User: I want to learn what makes a binder better against one patch of a bacterial DUF1905 domain-containing protein: a greasy, aromatic surface with charged residues around it. The binder is a nanobody. What does it cover at the start?

Target sequence: MSQIGVNFKPGDKVIWWKRIPGGDYVYPVAAVVIALTAKRIKIQGDDDGEIVIRFVPPESLQKRESI
Starting binder sequence: QVQLVESGGGLVQPGGSLRLSCAASGSISRLLLIGWYRQAPGEQRESVASMTSLGRLMYADSVKGRFTISRDNAKNTVALQMNSLKPEDTAVYYCHAVKLEYDKTVNYWGQGTQVTVSS

Predicted structure:
């Protein structure tokens, strides 16, 4: 049974807690789940006006409805 | 429509302490991050300390071990305890929050409070 993506599906609106280089800083990026892979979740986010595609660990994501 | 109001700034000697407080009001649901920035004359505004909605605390290297961000149990306030103050800590300190509005993040800023560390 796959555990990755148990709480996420394509189309989910999420916050990606992006790690910032130079320390243990995280900053919130609004994003949408695009796809699930075996260990990562593909997202599209709006990072300060820049549209980005990233494959991130599930633990870096928070569903927006839970906020 | 988030209002941030800082208090607690002032003049203090090197080695002294100050405690800043930030009261958040208005439409404060879905705040993702709240914290403190500072700006000295002629310098870029820099992050000092912040707290995420998930409880993670983050500090600039220059203040680590001297400054502590905390949440007041009265809720909707965040404080910055500043110990072992140095002249280079002199700046205007701003409360900052990031809120999720619809599908985007929005930044909110307070008016700032002056901290001056001088003999």
């Amino acid at each position: 049974m796959s555990q990755i993506g148990v709480n996420f599906k394509p189309g989910d609106k999420v916050i990606w807690w992006k790690r910032i280089p130079g320390g243990d800083y995280v900053y919130p990026v609004a994003a949408v789940v695009i796809a699930l892979t075996a260990k990562r979740i593909k997202i599209q986010g709006d990072d300060d006006g820049e549209i980005v595609i990233r494959f991130v660990p599930p633990e870096s994501l928070q569903k927006r409805e839970s906020i | 429509q988030v209002q941030l109001v800082e208090s607690g700034g002032g003049l203090v000697q090197p080695g002294g302490s100050l405690r800043l407080s930030c009261a958040a009001s208005g439409s404060i649901s879905r705040l993702l991050l709240i914290g403190w920035y500072r700006q000295a004359p002629g310098e870029q505004r820099e992050s000092v300390a912040s707290m995420t909605s998930l409880g993670r605390l983050m500090y600039a290297d220059s203040v680590k071990g001297r400054f502590t961000i905390s949440r007041d149990n009265a809720k909707n306030t965040v404080a910055l305890q500043m110990n072992s103050l140095k002249p280079e800590d002199t700046a205007v300190y701003y409360c900052h929050a990031v809120k999720l509005e619809y599908d985007k993040t929005v930044n909110y800023w307070g008016q700032g409070t002056q901290v001056t560390v001088s003999s």

Model: Mostly strand residues of the target: I15, W17, Y27 and P28, with K13, R64 and a run of acids (D46, D47, D48) among the charged ones. The binder's CDR1 and CDR2 lay L32, T52 and L54 on W17, while M58 covers Y25 and V26. In CDR3, V98 rests on Y27 and P28, and D103 forms salt bridges with K13 and R64. Numbering simply runs along each chain, not by an antibody scheme. Nobody has measured binding here: structures and effects alike are a prediction model's output.

User: Start with L54I, in CDR2. Would it be a step backward for this binder?

Model: No, more like standing still, by the prediction. L54 packs on the target's W17 and Q62; I54 keeps W17 but loses Q62, and the neighbouring L32 loses W17. The likely reason for so small an effect is that one greasy side chain replaces another of the same size. The reference keeps L54.

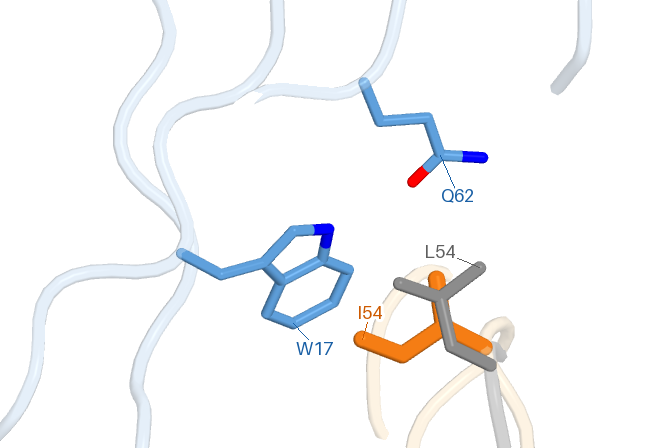
L54I in close-up, with the old side chain gray, the new one orange, and the target's W17 and Q62 blue. Throughout, dashed lines are the polar contacts of just the one model drawn; the text counts only contacts that most of the models share.

User: Next, D103Y/N107S, both in CDR3. In terms of binding, is the variant an improvement or a regression over the reference?

Model: Neither; it is predicted to perform on par. D103 gives up its salt bridges with K13 and R64, and Y103 makes only slight contact with A30 and R64. S107 still hydrogen-bonds to Y27, as N107 did, and H96 now packs on Y27 too. That retained polar contact may help explain the tie, but the two swaps can't be separated. Neither is carried forward.

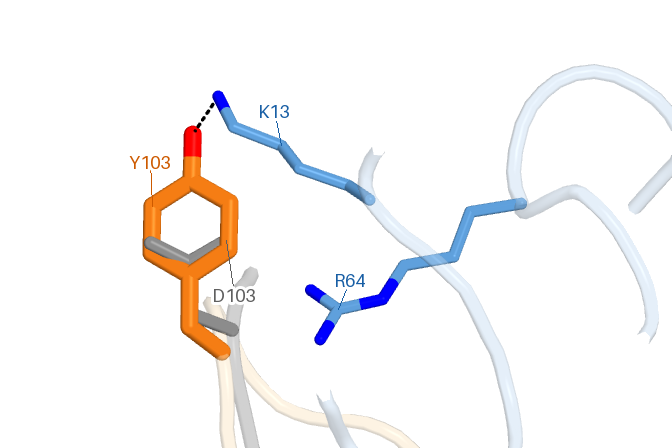
D103Y in close-up, with the target's K13 and R64.

User: Now L54Q/T105D, one swap in CDR2 and one in CDR3. In what direction, if any, would the pair move binding to the target?

Model: Downward, and by a lot, in the prediction. L54 had packed on W17 and Q62, and T105 had lightly touched P28 and A30. In the variant, neither new side chain is placed reliably enough to read its contacts. One plausible problem is charge: D105 brings a negative side chain towards a region that holds D46, D47 and D48. Still, the pair was tried together, so the blame can't be assigned. The reference is unchanged.

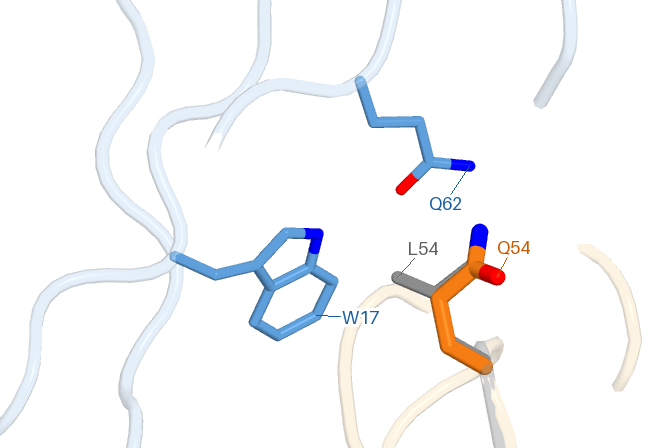
L54Q laid onto the earlier design's pose, near the target's W17 and Q62.

User: S50G is a small swap in CDR2. Is binding impaired by it?

Model: Not at all; it's predicted to be enhanced. S50 has no steady contact with the target, and G50 only grazes Y25. The changes are next door: L33 now packs on Y25, and the backbone of Y59 hydrogen-bonds to D24, while L54 loses W17. Perhaps the smaller glycine leaves its neighbours more room. G50 joins the reference, and the next swaps build on it.

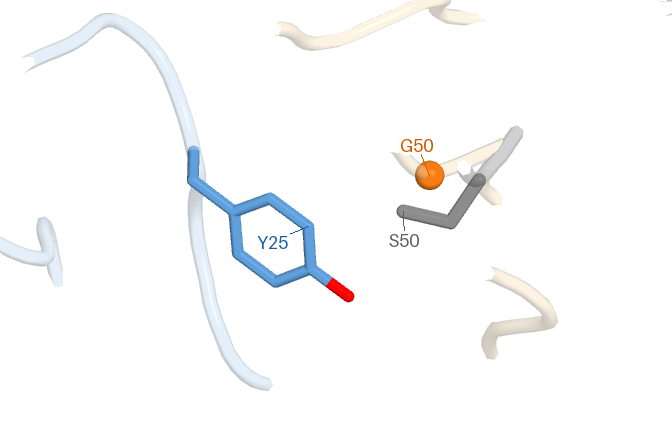
S50G in close-up, beside the target's Y25.

User: Then R30S/Y59S, in CDR1 and CDR2. If that variant were made, would it lose grip on the target?

Model: No, its predicted grip stays the same. R30 packs on I67, and S30 has no steady contact. S59 keeps every hydrogen bond that Y59 made to D24, because those come from the binder's backbone. That probably explains why the tyrosine side chain can go. The reference keeps R30 and Y59.

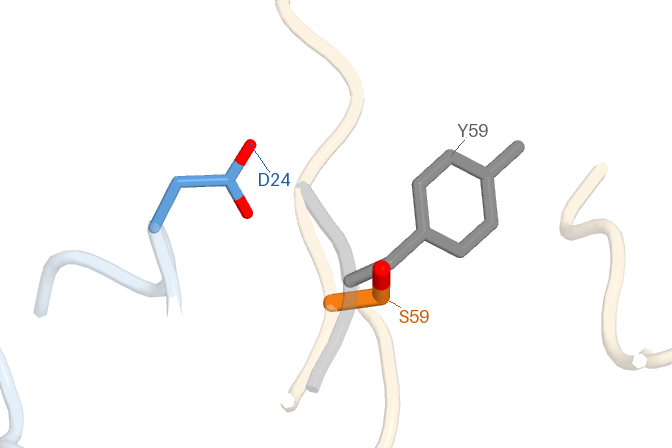
Y59S in close-up, with the target's D24.

User: L54Y/T105Q revisits two earlier positions. Is it a neutral change as far as binding goes?

Model: No, it's predicted to be beneficial. L54, by now only grazing Q62, becomes Y54, which packs on I4 and W17. T105 had light contacts; Q105 packs on Y27 and V29, and its side chain hydrogen-bonds to the backbone of A30 and D46. L33 also gains W17, and N107 packs on Y27. Glutamine's longer, polar side chain likely suits those backbone partners, but the pair shares the credit. Both swaps enter the reference.

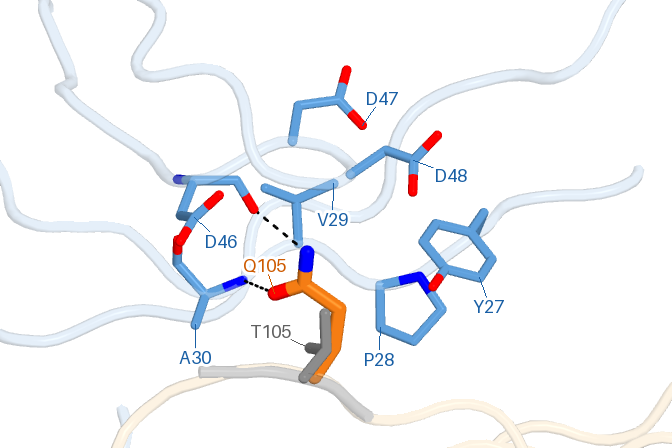
T105Q in close-up, with the target's Y27, P28, V29, A30 and D46 to D48.

User: S53A trims a hydroxyl in CDR2. Would it be a step backward?

Model: No, the prediction has it standing still. S53 only grazes W17, and A53 has no steady contact. L33 loses W17, Y54 loses I4 and M58 loses D24, yet the ranking holds. With so little contact at 53 to begin with, there was probably little to lose. S53 stays.

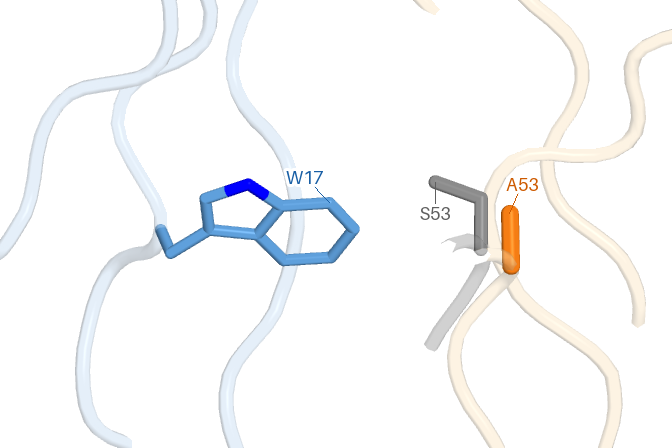
S53A in close-up, near the target's W17.

User: L33H/D103Y pairs a CDR1 swap with one in CDR3. Improvement or regression over the reference?

Model: A regression, and a large one, as predicted. L33 packs on W17, Y25 and P28. H33 hydrogen-bonds to Y25 and still packs on Y25 and P28, but loses W17. Y103 trades the salt bridges with K13 and R64 for a hydrogen bond to K13. D103Y was tolerated earlier beside N107S, which points suspicion at H33, a more polar side chain on a greasy surface. That remains an inference, since H33 was never tried alone. Neither swap is kept.

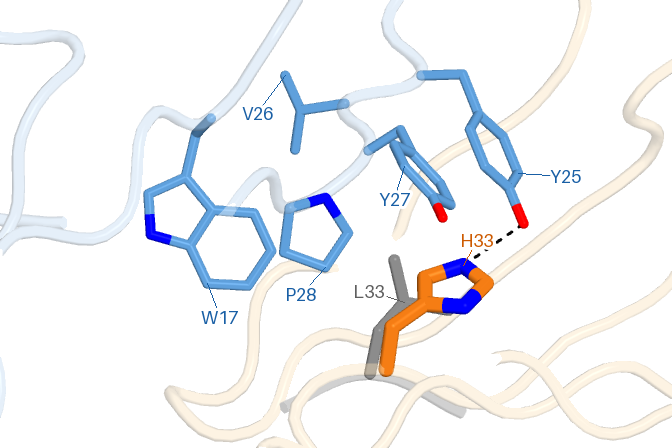
L33H in close-up, with the target's W17, Y25, V26, Y27 and P28.

User: What about T52W/Q105K, a bulky ring in CDR2 and a positive charge in CDR3? In what direction would it move binding?

Model: Sharply downward, in the model's view. W52 packs on W17, just as T52 did. K105 gains a salt bridge with D48 and hydrogen bonds to Y27 and the backbone of P28, but Q105's bonds to the backbone of A30 and D46 are gone. L33 also loses P28, Y37 loses Y25 and Y54 loses I4. The new salt bridge evidently doesn't make up for the rest, though the contacts don't show which swap does the harm. The reference holds.

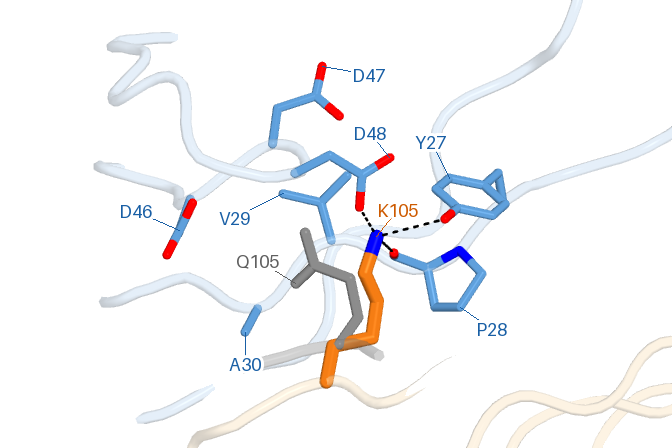
Q105K in close-up, with the target's Y27, P28, V29, A30 and D46 to D48.

User: L32P/M58F, in CDR1 and CDR2: is binding impaired?

Model: Yes, badly impaired, according to the prediction. P32 packs on W17 and P28 where L32 had I15 and P28, and F58 keeps all of M58's contacts: D24, Y25 and V26. The losses are nearby: L33 lets go of W17 and Y25, and Y59's backbone loses a hydrogen bond to D24. Proline stiffens a backbone, which may disturb the loop, but this pair alone can't show it. L32 and M58 stay.

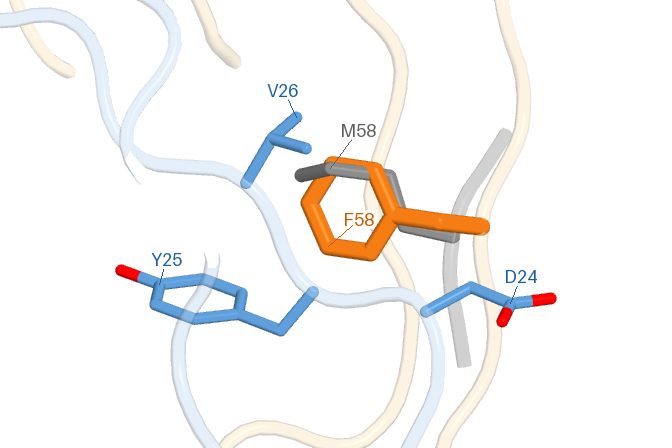
M58F in close-up, with the target's D24, Y25 and V26.

User: Y54R puts a charge where the tyrosine now sits. Would the variant lose grip on the target?

Model: No, the predicted grip is unchanged. Y54 packs on I4 and W17; R54 packs on Q62 instead, and L33 loses W17 and P28. Arginine is long enough to find another partner, which may be why the swap costs nothing visible. It isn't adopted.

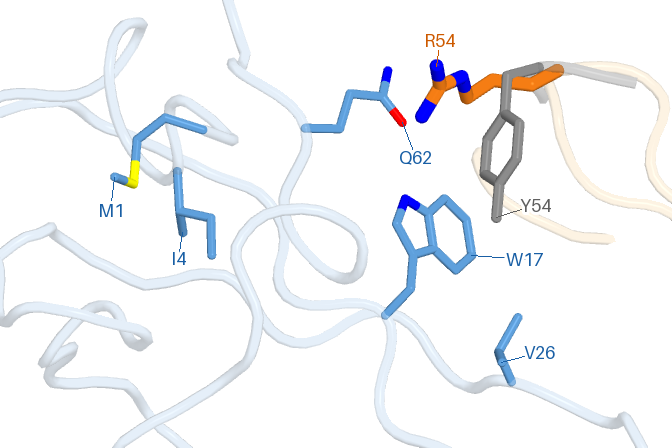
Y54R in close-up, with the target's M1, I4, W17, V26 and Q62.

User: And Y54N, a much shorter side chain? Is that neutral as far as binding goes?

Model: Yes, neutral by prediction. N54 has no steady contact with the target, so I4 and W17 lose their tyrosine. L33 also loses W17 and M58 loses D24, while L32 gains I67. The contacts would suggest a cost, and they don't explain why none appears. Y54 remains.

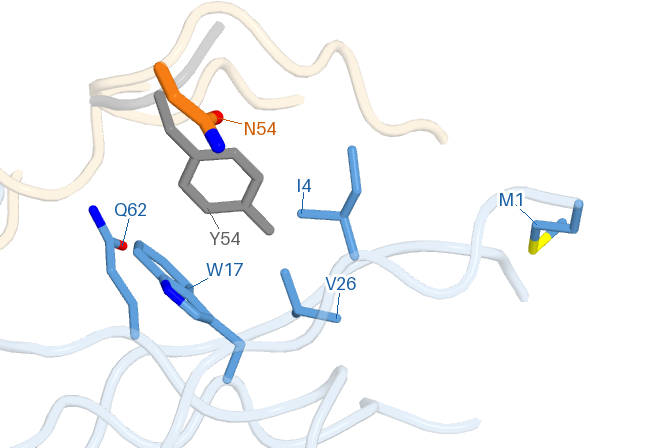
Y54N in close-up, with the target's M1, I4, W17, V26 and Q62.

User: R56F, also in CDR2, swaps a charge for a ring. Would it be a step backward?

Model: No, it is expected to leave binding where it is. R56's side chain hydrogen-bonds to the backbone of D24 and packs on V26. F56 packs on D24 only, while L33 loses W17 and Y54 loses I4. Dropping a positive charge not far from the target's R19 may offset the lost hydrogen bond. R56 is kept.

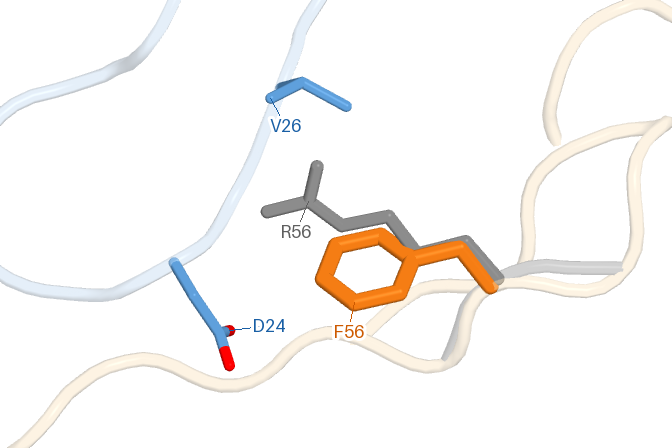
R56F in close-up, with the target's D24 and V26.

User: S53N/M58V changes two CDR2 residues. Improvement or regression?

Model: An improvement, the model predicts. S53 only grazed W17; N53 hydrogen-bonds to Q62, a sensible match of two polar amides. V58 is smaller than M58 and keeps D24 and Y25 but not V26. L32 gains W17 and D61 gains G23, while R56 loses V26. The two swaps share the credit, and both enter the reference.

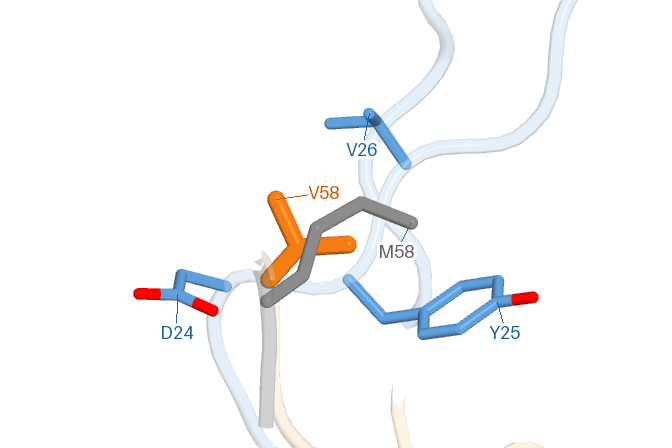
M58V in close-up, with the target's D24, Y25 and V26.

User: Now L32P by itself. In what direction would it move binding?

Model: Downward, plainly, in the prediction. P32 keeps all of L32's contacts, with I15, W17 and P28, and neighbours even gain some: L33 on Y27, L100 on I15, D103 on K13. So the contact list doesn't explain the loss. Proline's rigid backbone is a reasonable suspect. With no partner swap this time, the penalty belongs to proline. L32 stays.

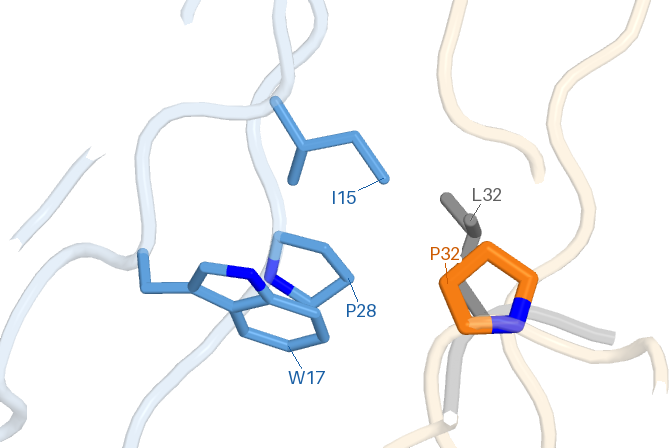
L32P in close-up, with the target's I15, W17 and P28.

User: L33V/H96R shortens a CDR1 side chain and adds a charge in CDR3. Is binding impaired?

Model: Yes, severely, by prediction. V33 keeps P28 but loses W17 and Y25. R96 still packs on Y27 and adds a hydrogen bond to Y25. Elsewhere, L32 loses W17, K64 loses its salt bridge with D24 and N107 no longer packs on Y27; L100 gains I15. Valine is probably too short to cover what leucine covers, though R96 may share the blame. Neither is adopted.

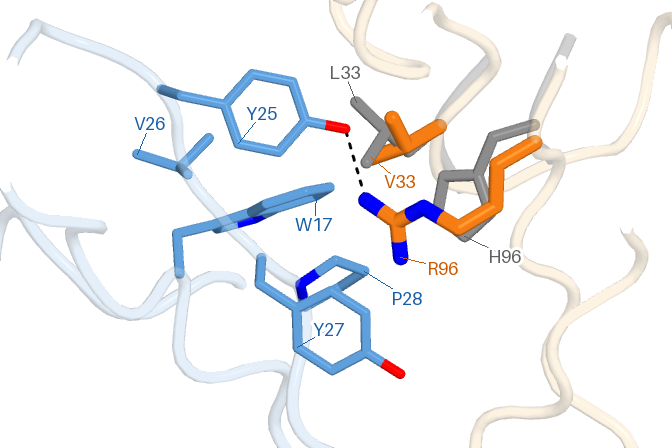
L33V/H96R in close-up, with the target's W17, Y25, V26, Y27 and P28.

User: And R30S alone, in CDR1: would it lose grip on the target?

Model: No, its grip is predicted to stay the same. R30 packs on I67 and S30 has no steady contact, so that contact probably contributes little. The reference keeps R30.

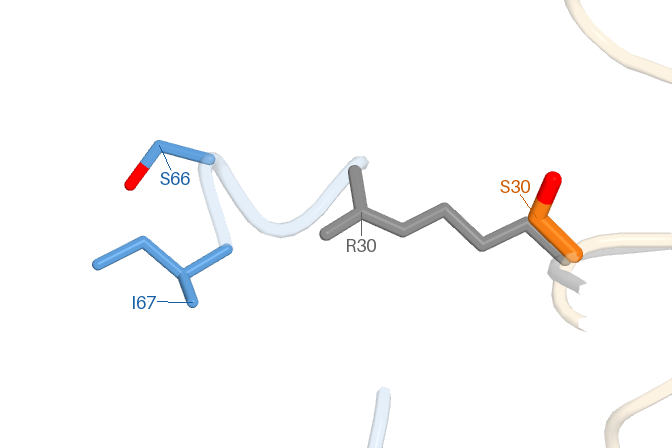
R30S in close-up, with the target's S66 and I67.

User: Which design comes out best overall?

Model: The one carrying S50G, S53N, L54Y, M58V and T105Q, predicted to be far better than the start.

Best design: QVQLVESGGGLVQPGGSLRLSCAASGSISRLLLIGWYRQAPGEQRESVAGMTNYGRLVYADSVKGRFTISRDNAKNTVALQMNSLKPEDTAVYYCHAVKLEYDKQVNYWGQGTQVTVSS

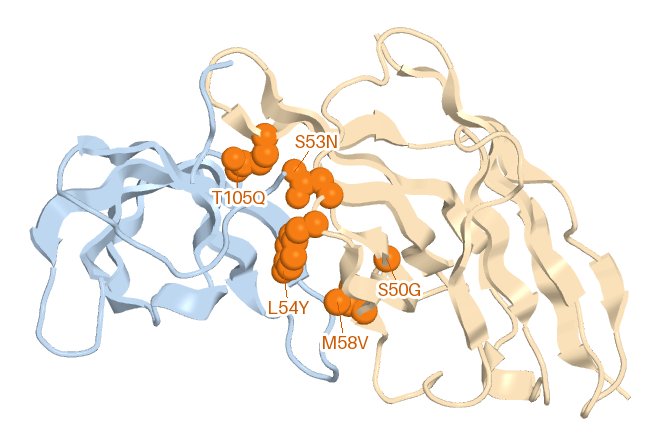
The whole complex, with the target pale blue, the binder pale orange and the side chains that differ from the start as orange spheres.

User: So what does this target want from a binder?

Model: The predictions favor a greasy CDR1 centre. Keep leucine at 32 and 33, facing W17 and P28, with L33 also on Y25. Avoid proline at 32, which is harmful by itself; histidine and valine at 33 each appear only in pairs that fare far worse.

Glycine at 50 earns its place alone. At 105, a neutral, polar glutamine fits the backbone of A30 and D46, while aspartate and lysine both sit in failing pairs. Tyrosine at 54 arrived with Q105, yet arginine or asparagine there later ranks level, so Q105 may matter more in that pair. Asparagine at 53, reaching Q62, and a compact valine at 58 are favored together; their separate shares are unknown.

Other spots look forgiving. Serine at 30 and phenylalanine at 56 each cost nothing visible, and Y59 seems to work through its backbone. Even the salt bridges of D103 could go in one early pair without a predicted loss. The broader lesson is to protect the leucines on W17 first, and not to expect every added contact to improve binding.